Picture a surface where greasy side chains sit among glutamines, two acidic residues wait at the edges, and a loop offers its bare backbone. A binder must cover the grease, satisfy the polar groups and avoid stranding a charge. This surface belongs to a LexA family transcriptional regulator from Escherichia coli, perhaps one domain of it. The binder is an antibody Fv, with a heavy and a light chain. Nothing here is measured: structures are modelled, and the effect of each sequence change is inferred from how a structure prediction model judges the interface, so real binding remains unknown.

Target sequence: MTTLTQCQQQVLDMLISYQKERGFPPTNQEVATMLGYRSVNAAVEHLRALEKKGVITIKRGVARGITLHTAVPDDDRDGAGLTRSLM

Starting antibody: VH: QVQLQESGPGLVKPSETLSLTCTVSGYSITRFAYWNWIRQPFGKGLEWMGYISYSGTTNFNPSLKNRVTISRDTSKNQFSLKLSSVTAADTAVYYCARSMGLLKFDYWGQGTTVTVSS VL: DIQMTQSPSSLSASVGDRVTITCRASQDIEKDLNWYQQKPGKAPKLLIYYADNLESGVPSRFSGSGSGTDYTFTISSLQPEDIATYFCQQYYESPDTFGGGTKLEIK

The two are predicted to dock like this:
Amino acid sequence: MTTLTQCQQQVLDMLISYQKERGFPPTNQEVATMLGYRSVNAAVEHLRALEKKGVITIKRGVARGITLHTAVPDDDRDGAGLTRSLM
Amino acid sequence: QVQLQESGPGLVKPSETLSLTCTVSGYSITRFAYWNWIRQPFGKGLEWMGYISYSGTTNFNPSLKNRVTISRDTSKNQFSLKLSSVTAADTAVYYCARSMGLLKFDYWGQGTTVTVSS
Amino acid sequence: DIQMTQSPSSLSASVGDRVTITCRASQDIEKDLNWYQQKPGKAPKLLIYYADNLESGVPSRFSGSGSGTDYTFTISSLQPEDIATYFCQQYYESPDTFGGGTKLEIK
């Protein structure tokens, strides 16, 4: 559950960076814009992939409803960067 | 409008270090994006070499990991490639390219040919 | 590394023809795939992102589809300016890998 693809890690890094700078999560449209996507649906598919992996929760029907989760450290120590970002 | 332009020597001797610079205009390399080097040997496909991110984090193709260094100079809005211990197999067109978090390469330089020859 | 197998390697078609190019990934890449056009002596140009989304400014005759391991790129009605090499690129997992390309010529 804590192993992300390259694509998933980069989307997560963007969410973390946005929330650190702004103090709140981006909307779905803002995610699409930052990824350079015209399609909000394509952006939402990436967000749902992160939710399936358990690193975010998306509250339906709520603008700015993305919640970043605290990462659980991996036994092989490869997850240190993600854990630090979420703290 | 975002533009990327490669520069550097077109001829490099075997065993030496290939060094290229990409100059970016119209977008700060410290804004969210990834700054990539991609090469294309003559008559062959494209090979992703690595990137340096907006925050300075690097990621390299494992097949090139021990030979590739990517760095940046944020004051000049430039990022650079070094490839050590080159052989004739490193002869290629080298491109710099921007990606937006999904390695969607939306802006490319025009490419520069580097030949490795005695 | 994820291997991308692209076919055909070359293709000759007439203006107005429907053209189809395929890429097969060595594992499920969950639509993390782009399509590029490259004209001789020029840098690649992004046409399709995330398997089936048209990049801004790209004509609607270009399209993409697919999921899992099998992806398809289509030109609905070939135009003379479409002479180029086309290739796919996966970004599901590092390192990025590209298909071998399809050289498209007009009869």
């Amino acid at each position: 559950m804590t192993t992300l693809t390259q694509c998933q890690q980069q989307v997560l890094d963007m969410l973390i960076s946005y929330q650190k700078e702004r103090g709140f999560p981006p909307t779905n449209q803002e995610v699409a814009t930052m990824l350079g996507y015209r399609s909000v649906n394509a952006a939402v598919e990436h967000l749902r992939a992160l939710e399936k992996k358990g690193v975010i929760t998306i509250k339906r029907g709520v603008a700015r409803g993305i919640t970043l989760h605290t990462a659980v450290p991996d036994d092989d120590r490869d997850g240190a960067g993600l854990t630090r970002s979420l703290m | 409008q975002v533009q990327l332009q490669e520069s550097g020597p077109g001829l490099v001797k075997p065993s030496e270090t290939l060094s290229l610079t990409c100059t970016v205009s119209g977008y700060s390399i410290t804004r969210f994006a990834y700054w990539n080097w991609i090469r294309q040997p003559f008559g062959k496909g494209l090979e992703w070499m690595g990137y340096i991110s907006y925050s300075g984090t690097t990621n390299f193709n494992p097949s090139l990991k021990n030979r590739v260094t990517i760095s940046r100079d944020t004051s000049k809005n430039q990022f650079s490639l070094k490839l050590s211990s080159v052989t004739a197999a490193d002869t290629a067109v080298y491109y710099c390219a921007r990606s937006m978090g999904l390695l969607k390469f939306d802006y490319w330089g025009q490419g520069t040919t580097v030949t490795v020859s005695s | 590394d994820i291997q991308m197998t692209q076919s055909p390697s070359s293709l000759s078609a007439s203006v107005g023809d429907r053209v189809t190019i395929t890429c097969r990934a060595s594992q499920d890449i969950e639509k993390d795939l782009n399509w590029y056009q490259q004209k001789p002596g020029k840098a690649p140009k992004l046409l399709i992102y995330y398997a089936d989304n048209l990049e801004s400014g790209v004509p609607s005759r270009f399209s993409g589809s697919g999921s899992g391991t099998d992806y398809t790129f289509t030109i609905s009605s070939l135009q003379p300016e479409d002479i180029a090499t086309y290739f796919c690129q996966q970004y599901y997992e590092s390192p990025d890998t590209f298909g071998g390309g399809t050289k498209l010529e007009i009869k």

Residues are numbered sequentially along each chain, not by an antibody scheme. In the starting model, heavy Phe32 rests on the target's Met14, and heavy Tyr34 on its Gln10. The third heavy loop covers Met34, Leu35 and Tyr37. The light chain reaches Thr5, Gln6, Cys7 and the Tyr37 to Ser39 loop, while light Lys31 forms a salt bridge with Glu45. This is the first working design.

Problem: The first design carries heavy Lys104Gly and light Tyr91Ser/Asp96Met. Heavy Lys104 hydrogen bonds to the backbone of the target's Gly36 and lies on Tyr37; light Tyr91 covers Cys7 and hydrogen bonds to Tyr37; light Asp96 hydrogen bonds to Gln6. Does the trio bring about stronger binding than that of the working design?

Solution: No, predicted binding weakens greatly, and the working design stays. The model finds no reliable placement for the new residues. A likely reason is that glycine and serine offer far less side chain than lysine and tyrosine, though the three mutations can't be separated.

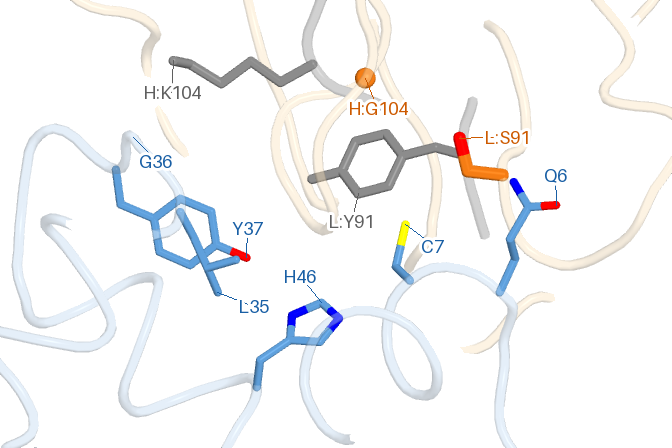
Close-up of light Tyr91Ser and heavy Lys104Gly, with old side chains gray, new ones orange, and the target's Cys7, Gly36 and Tyr37 among those in blue. Here and below, any dashes link polar atoms that lie close in one sampled model; some don't hold up in repeat predictions, and the text doesn't count them.

Problem: Light Asp32 sits against the target's Cys7. The next design has one mutation, light Asp32Glu, which keeps the negative charge and lengthens the side chain. In what direction, if any, would it move binding?

Solution: Downward, the model predicts, and the mutation is dropped. The new side chain has no trustworthy position. Since the charge is unchanged, the extra length is the likely culprit.

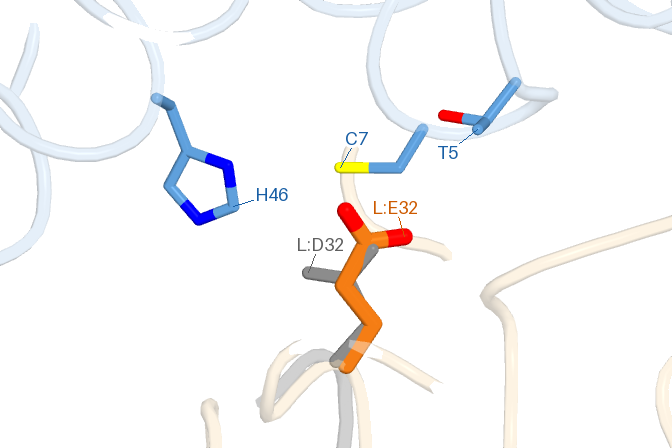
Close-up of light Asp32Glu near the target's Thr5, Cys7 and His46.

Problem: Heavy Phe32 rests on the target's Met14. Light Tyr49 lies on Tyr37 and hydrogen bonds to the backbone of Arg38 and Ser39. Statement: heavy Phe32Ile with light Tyr49Glu would impair recognition of the target. True?

Solution: True; recognition is predicted to be badly impaired, so neither mutation is kept. No new contacts can be read with confidence. Both changes remove an aromatic ring, which probably costs packing, but the pair doesn't show which matters more.

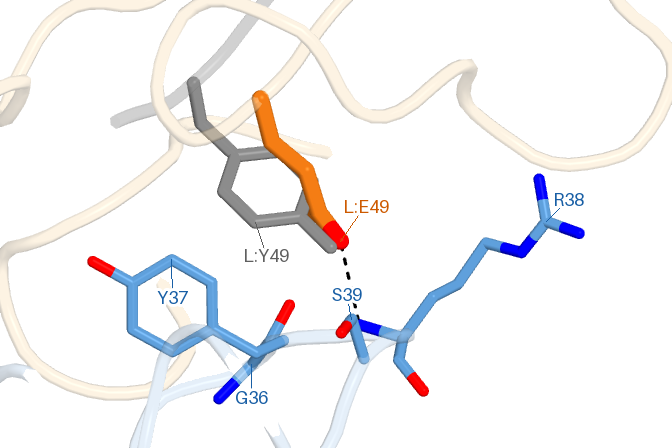
Close-up of light Tyr49Glu near the target's Tyr37, Arg38 and Ser39.

Problem: This design combines heavy Tyr34Leu with light Leu54Ile/Glu55Pro. Heavy Tyr34 packs against the target's Gln10; light Leu54 and Glu55 only graze the loop at Gly36 and Arg38. True or false: the binder no longer binds the target as well as the working design.

Solution: True, it is predicted to bind much less well, and the working design is unchanged. The model can't place the replacements. Losing the tyrosine's ring and polar group beside Gln10 may be part of the cause, but the light chain mutations could contribute too.

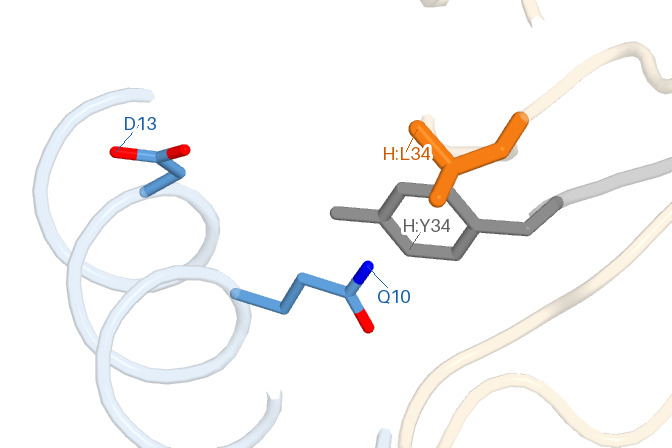
Close-up of heavy Tyr34Leu near the target's Gln10 and Asp13.

Problem: Heavy Leu102 nestles among the target's Cys7, Tyr37 and His46, and heavy Lys104 still holds the Gly36 backbone. Is predicted binding worse or better with heavy Leu102Asp/Lys104His?

Solution: Worse, so both are set aside. Neither new side chain gets a confident position. Aspartate brings a charge to a spot where leucine was making greasy contacts, a plausible penalty, although histidine arrives with it.

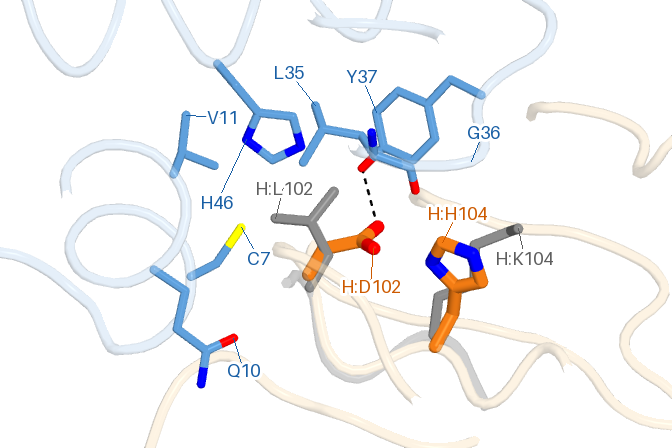
Close-up of heavy Leu102Asp/Lys104His near the target's Cys7, Gly36, Tyr37 and His46.

Problem: Heavy Lys104 is now changed alone, to a shorter, neutral, polar residue: heavy Lys104Asn. The lysine's contacts are the Gly36 backbone and the ring of the target's Tyr37. Predict the direction in which the mutation shifts affinity.

Solution: Upward; affinity is predicted to rise, and heavy Asn104 joins the working design. It hydrogen bonds to the backbone of Leu35 instead of Gly36, and light Glu93 now touches Thr5. Asparagine probably suits this spot because it can still hydrogen bond without carrying a charge.

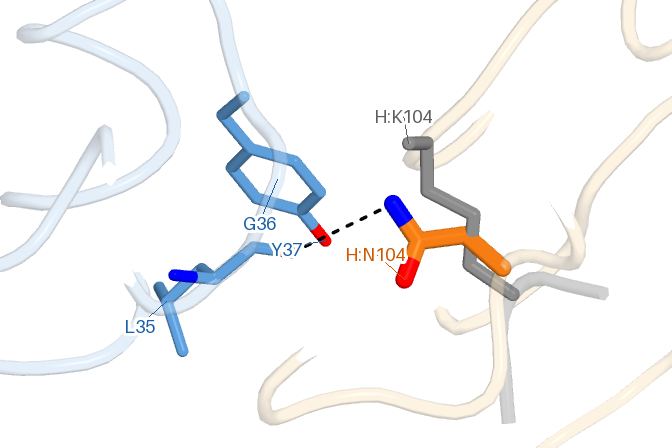
Close-up of heavy Lys104Asn near the target's Leu35, Gly36 and Tyr37.

Problem: Take heavy Ser53Tyr/Leu102Thr. Heavy Ser53 has no lasting contact with the target, while heavy Leu102 now covers Cys7, Val11, Leu35, Tyr37 and His46. Does the pair bring about stronger binding than that of the working design?

Solution: Yes, stronger binding is predicted, and both mutations are carried forward. Heavy Thr102 gives up Cys7 and Val11 but hydrogen bonds to Tyr37 and to the backbone of Leu35. Heavy Tyr53 makes no steady contact itself, yet its neighbour Tyr54 gains a hydrogen bond to Glu21, and heavy Asn104 adds one to the Gly36 backbone. The new polar contacts may outweigh the lost greasy ones, with credit shared by the pair.

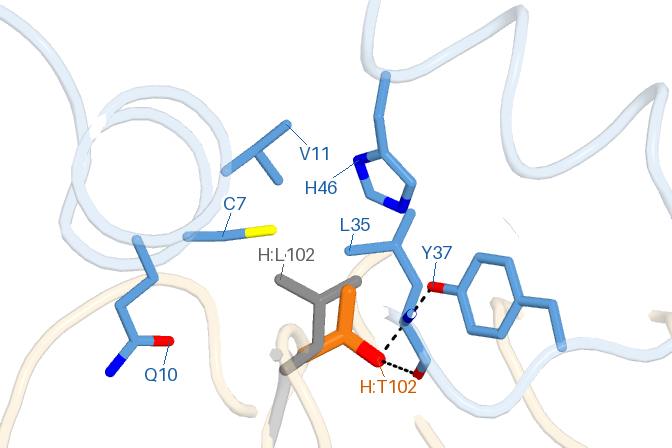
Close-up of heavy Leu102Thr near the target's Leu35, Tyr37 and His46.

Problem: Next comes heavy Thr102Tyr with light Asp32Trp/Tyr50Lys. Heavy Thr102 has the contacts just described, light Asp32 touches Cys7, and light Tyr50 spans Tyr37, Ala42 and His46 while hydrogen bonding to the target's Glu45. In what direction, if any, would this design move binding?

Solution: Sharply downward, by prediction, and the working design stands. None of the three new side chains is placed confidently. Two small side chains become large aromatic ones, so crowding is a fair guess, but the trio can't be untangled.

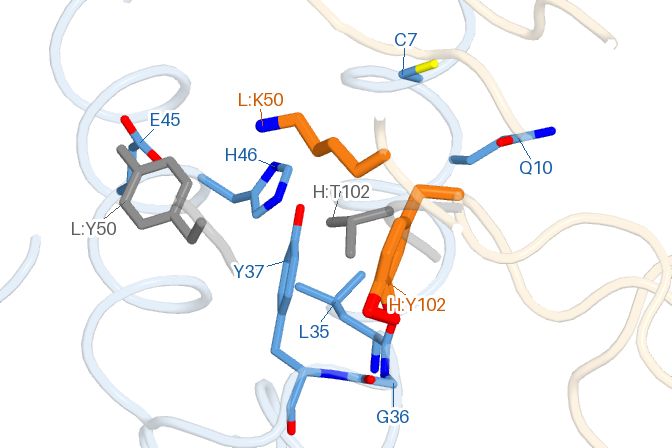
Close-up of heavy Thr102Tyr and light Tyr50Lys near the target's Leu35, Tyr37, Glu45 and His46.

Problem: Heavy Leu103 packs on the target's Gln10, light Asn53 hydrogen bonds to Ser39, and light Tyr92 rests on Thr5 while pairing backbone to backbone with Gln6. Statement: heavy Leu103Met with light Asn53Tyr/Tyr92Asp would impair recognition. True?

Solution: Not true; recognition is predicted to improve, and all three mutations are kept. Heavy Met103 still packs on Gln10. Light Tyr53 covers Ser39 and Ala42 and hydrogen bonds to Glu45. Light Asp92 keeps Thr5 and extends its backbone pairing to Cys7. Several hydrogen bonds to Gln6 are rearranged: those from light Asp96 and Ser94 go, and one from light Glu93 to its backbone appears. Tyrosine's larger, polar ring at light 53 is a likely help, though not an isolated one.

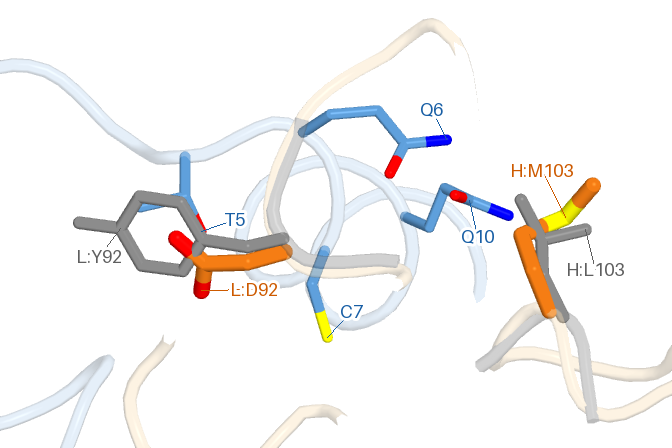
Close-up of light Tyr92Asp and heavy Leu103Met near the target's Thr5, Gln6, Cys7 and Gln10.

Problem: Three aromatic residues change in heavy Phe32Tyr/Tyr34Asp with light Tyr91Leu. Heavy Phe32 now lies on both Met14 and Met34, heavy Tyr34 on Gln10, and light Tyr91 on Cys7 with a hydrogen bond to the target's Tyr37. True or false: the binder no longer binds as well as the working design.

Solution: True, predicted binding is far weaker, and nothing is carried forward. The replacements have no dependable placement. Two of the three aromatic rings disappear, which may cost packing; the share of each mutation is unknown.

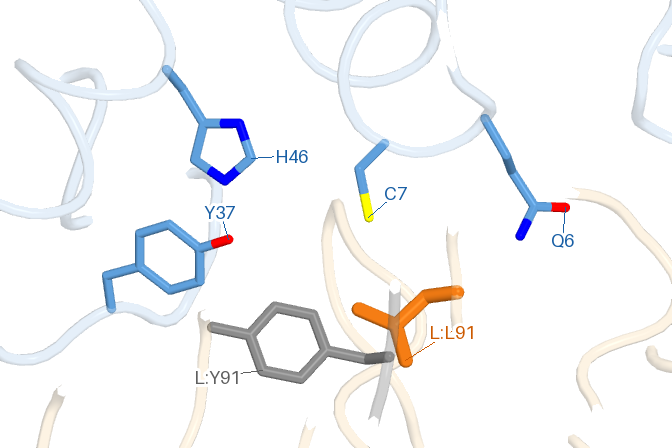
Close-up of light Tyr91Leu near the target's Cys7, Tyr37 and His46.

Problem: Heavy Gly101 pairs backbone to backbone with the target's Met34. Is predicted binding worse or better when heavy Gly101Pro is made alone?

Solution: Worse, and glycine stays. Yet the proline gains plenty, packing on Gln10, Val11, Met14 and Leu35. Elsewhere, heavy Phe32 and Met100 lose Met34, and heavy Tyr54 loses its hydrogen bond to Glu21. Those losses may outweigh the greasy gain.

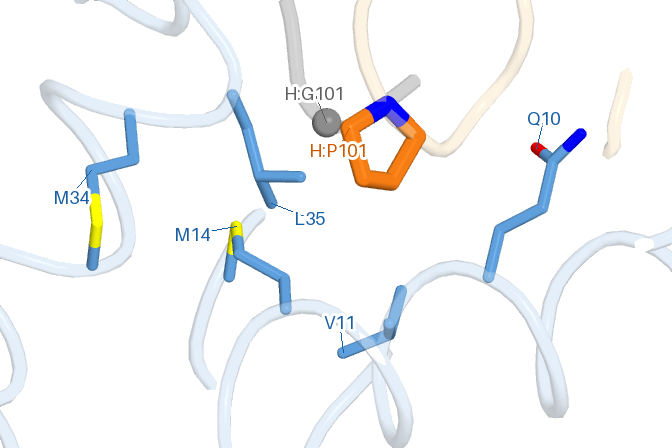
Close-up of heavy Gly101Pro near the target's Gln10, Val11, Met14, Met34 and Leu35.

Problem: Heavy Gly101Asp now joins light Tyr50Phe/Ser94Leu. Heavy Gly101 pairs with the Met34 backbone, light Tyr50 packs around Ala42 and hydrogen bonds to Glu45, and light Ser94 rests on the target's Gln6. Predict the direction in which affinity shifts.

Solution: Downward; affinity is predicted to drop a great deal, so the working design remains. Heavy Asp101 keeps the backbone pairing and touches Leu35, while light Phe50 and Leu94 keep their packing. But phenylalanine can't hydrogen bond to Glu45, and heavy Tyr54 again loses Glu21. Fewer polar contacts with the target's acids may explain part of the fall.

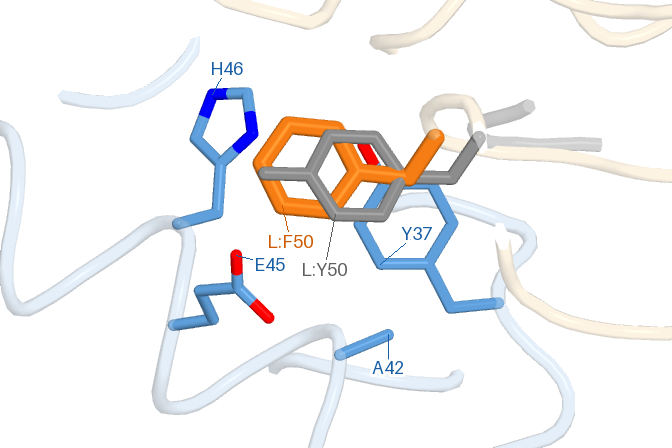
Close-up of light Tyr50Phe near the target's Tyr37, Ala42, Glu45 and His46.

Problem: Heavy Gly101Pro returns in company, with heavy Met100Gly and light Tyr91Phe. Heavy Met100 covers Met34, Leu35 and Gly36; heavy Gly101 pairs with Met34; light Tyr91 touches Cys7 and hydrogen bonds to the target's Tyr37. Does this design bring about stronger binding than that of the working design?

Solution: Yes, the prediction is stronger binding, and all three mutations are adopted. Heavy Pro101 packs on Gln10, Val11, Met14 and Leu35, and its backbone hydrogen bonds to Gln10. Heavy Gly100 makes only slight contact. Light Phe91 keeps Cys7 and adds His46, and heavy Tyr51 gains a hydrogen bond to Gln10. This time heavy Phe32 keeps Met34 and heavy Tyr54 keeps Glu21. Small glycine beside the proline may ease its fit, but light Phe91 could share the credit.

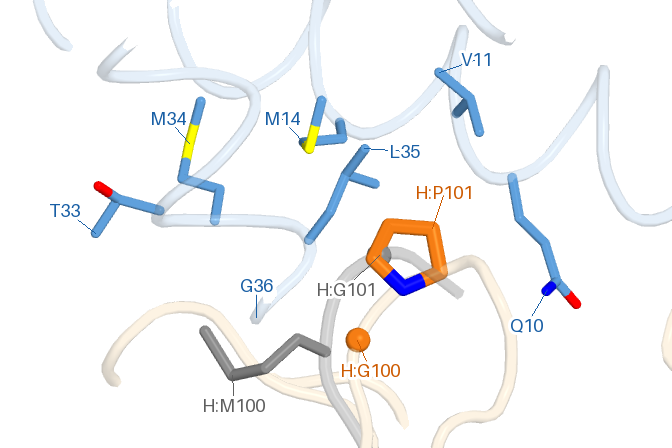
Close-up of heavy Met100Gly/Gly101Pro near the target's Gln10, Val11, Met14, Met34 and Leu35.

Problem: The light chain alone changes in light Tyr49Trp/Glu55Tyr/Asp92Leu. Light Tyr49 lies on Tyr37 and holds the backbone of Arg38 and Ser39; Glu55 grazes Gly36; Asp92 rests on Thr5 and pairs with the backbone of the target's Gln6 and Cys7. In what direction, if any, would binding move?

Solution: Steeply downward, according to the model, and the trio is rejected. Light Trp49 packs on Leu35, Gly36 and Tyr37 but loses both backbone hydrogen bonds. Light Tyr55 finds no steady contact, and Leu92 loses the Cys7 pairing. Packing gained at light 49 probably doesn't repay the lost polar contacts.

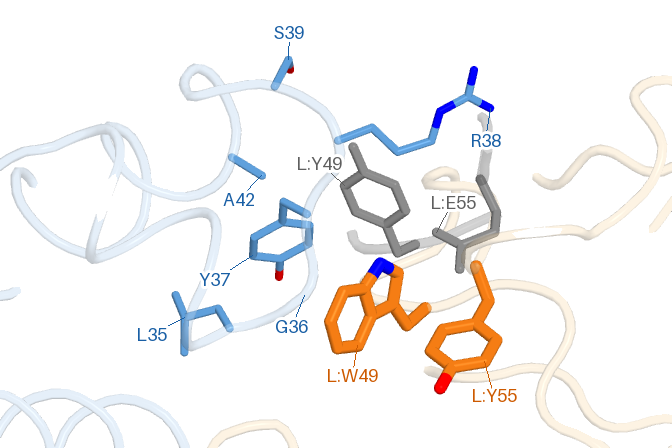
Close-up of light Tyr49Trp/Glu55Tyr near the target's Leu35, Tyr37, Arg38 and Ser39.

Problem: Heavy Asn59 only brushes the target's Gln6 and Gln10. Statement: heavy Asn59Asp, a near match in size that adds a negative charge, would impair recognition. True?

Solution: True, recognition is predicted to be impaired, and asparagine stays. Aspartate still brushes Gln6 but no longer Gln10. So small a change in contact doesn't really explain the result; the added charge is a possible factor.

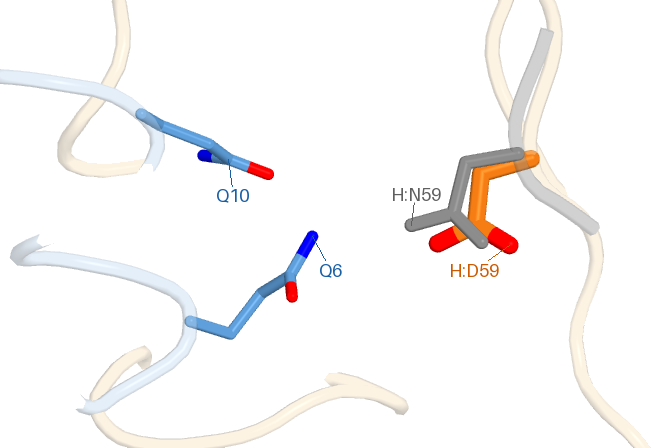
Close-up of heavy Asn59Asp near the target's Gln6 and Gln10.

Problem: Heavy Tyr54 packs on the target's Ser17 and Glu21 and hydrogen bonds to Glu21, while heavy Thr102 hydrogen bonds to Tyr37 and touches His46. True or false: with heavy Tyr54Arg/Thr102Lys, the binder no longer binds as well as the working design.

Solution: True, it is predicted to bind far less well, and both mutations are discarded. Neither side chain is placed reliably. An arginine could in principle attract Glu21, but that doesn't rescue this pair. Lysine's length and charge at heavy 102 may be to blame, though the pairing leaves this open.

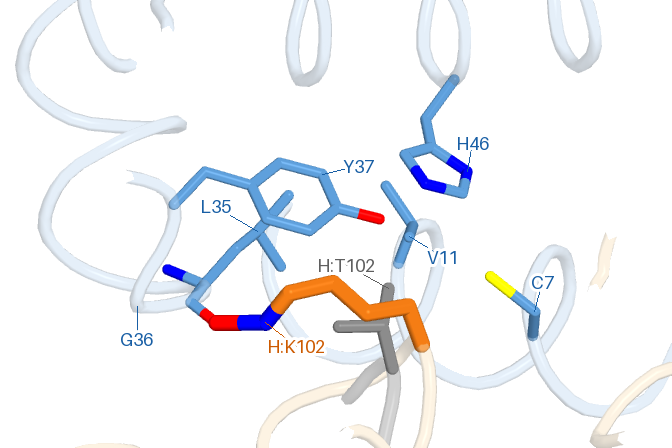
Close-up of heavy Thr102Lys near the target's Leu35, Tyr37 and His46.

Problem: Heavy Thr102 still hydrogen bonds to the target's Tyr37 and packs on Tyr37 and His46. Is predicted binding worse or better with heavy Thr102Tyr as the only mutation?

Solution: Much worse, and threonine stays. The tyrosine has no confident placement. Because it keeps a hydroxyl group but is far bulkier, size is the likely problem.

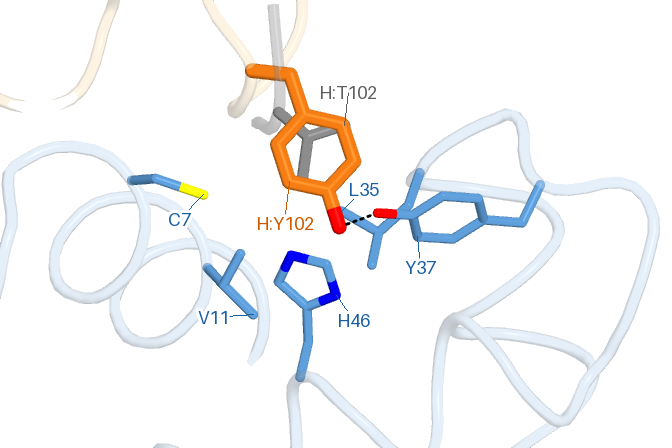
Close-up of heavy Thr102Tyr near the target's Leu35, Tyr37 and His46.

The best design overall is therefore the one that adopted heavy Met100Gly/Gly101Pro and light Tyr91Phe. It is predicted to be far better than the starting antibody.

Final antibody: VH: QVQLQESGPGLVKPSETLSLTCTVSGYSITRFAYWNWIRQPFGKGLEWMGYIYYSGTTNFNPSLKNRVTISRDTSKNQFSLKLSSVTAADTAVYYCARSGPTMNFDYWGQGTTVTVSS VL: DIQMTQSPSSLSASVGDRVTITCRASQDIEKDLNWYQQKPGKAPKLLIYYADYLESGVPSRFSGSGSGTDYTFTISSLQPEDIATYFCQQFDESPDTFGGGTKLEIK

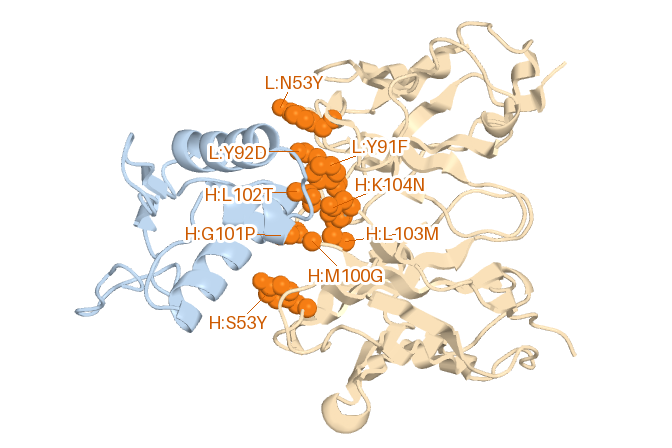
The whole final complex, with the target pale blue, the binder pale orange, and the side chains that differ from the start shown as orange spheres.

What does this target want from a binder? In the heavy chain, the predictions favor aromatic residues at 32 and 34, over Met14, Met34 and Gln10, though every change there came in company. Tyrosine at 54 serves Ser17 and Glu21. At 101, proline covers the greasy patch, but it is favored only alongside Gly100 and light Phe91; alone it is predicted to hurt. Position 102 favors a small polar threonine beside Tyr37 and His46, and the clearest warning is against tyrosine there. At 104, a neutral asparagine that reaches the loop's backbone is favored over lysine.

In the light chain, tyrosine at 49 grips the backbone of Arg38 and Ser39, and tyrosine at 50 packs around Ala42, Glu45 and His46. Tyrosine at 53 adds a hydrogen bond to Glu45, next to the salt bridge from Lys31, which was never varied. Position 91 seems to want an aromatic ring against Cys7, since serine and leucine both appear in designs that fall far. Asp32 shouldn't be lengthened to glutamate, and Asp92 is favored for its backbone pairing with Gln6 and Cys7, with the doubt that its changes were never tested alone.

Overall, the predictions favor rings over the grease, compact polar groups near Tyr37, and hydrogen bonds to the loop backbone and the two glutamates. They warn against bulk at heavy 102, and against trading hydrogen bonds for packing alone.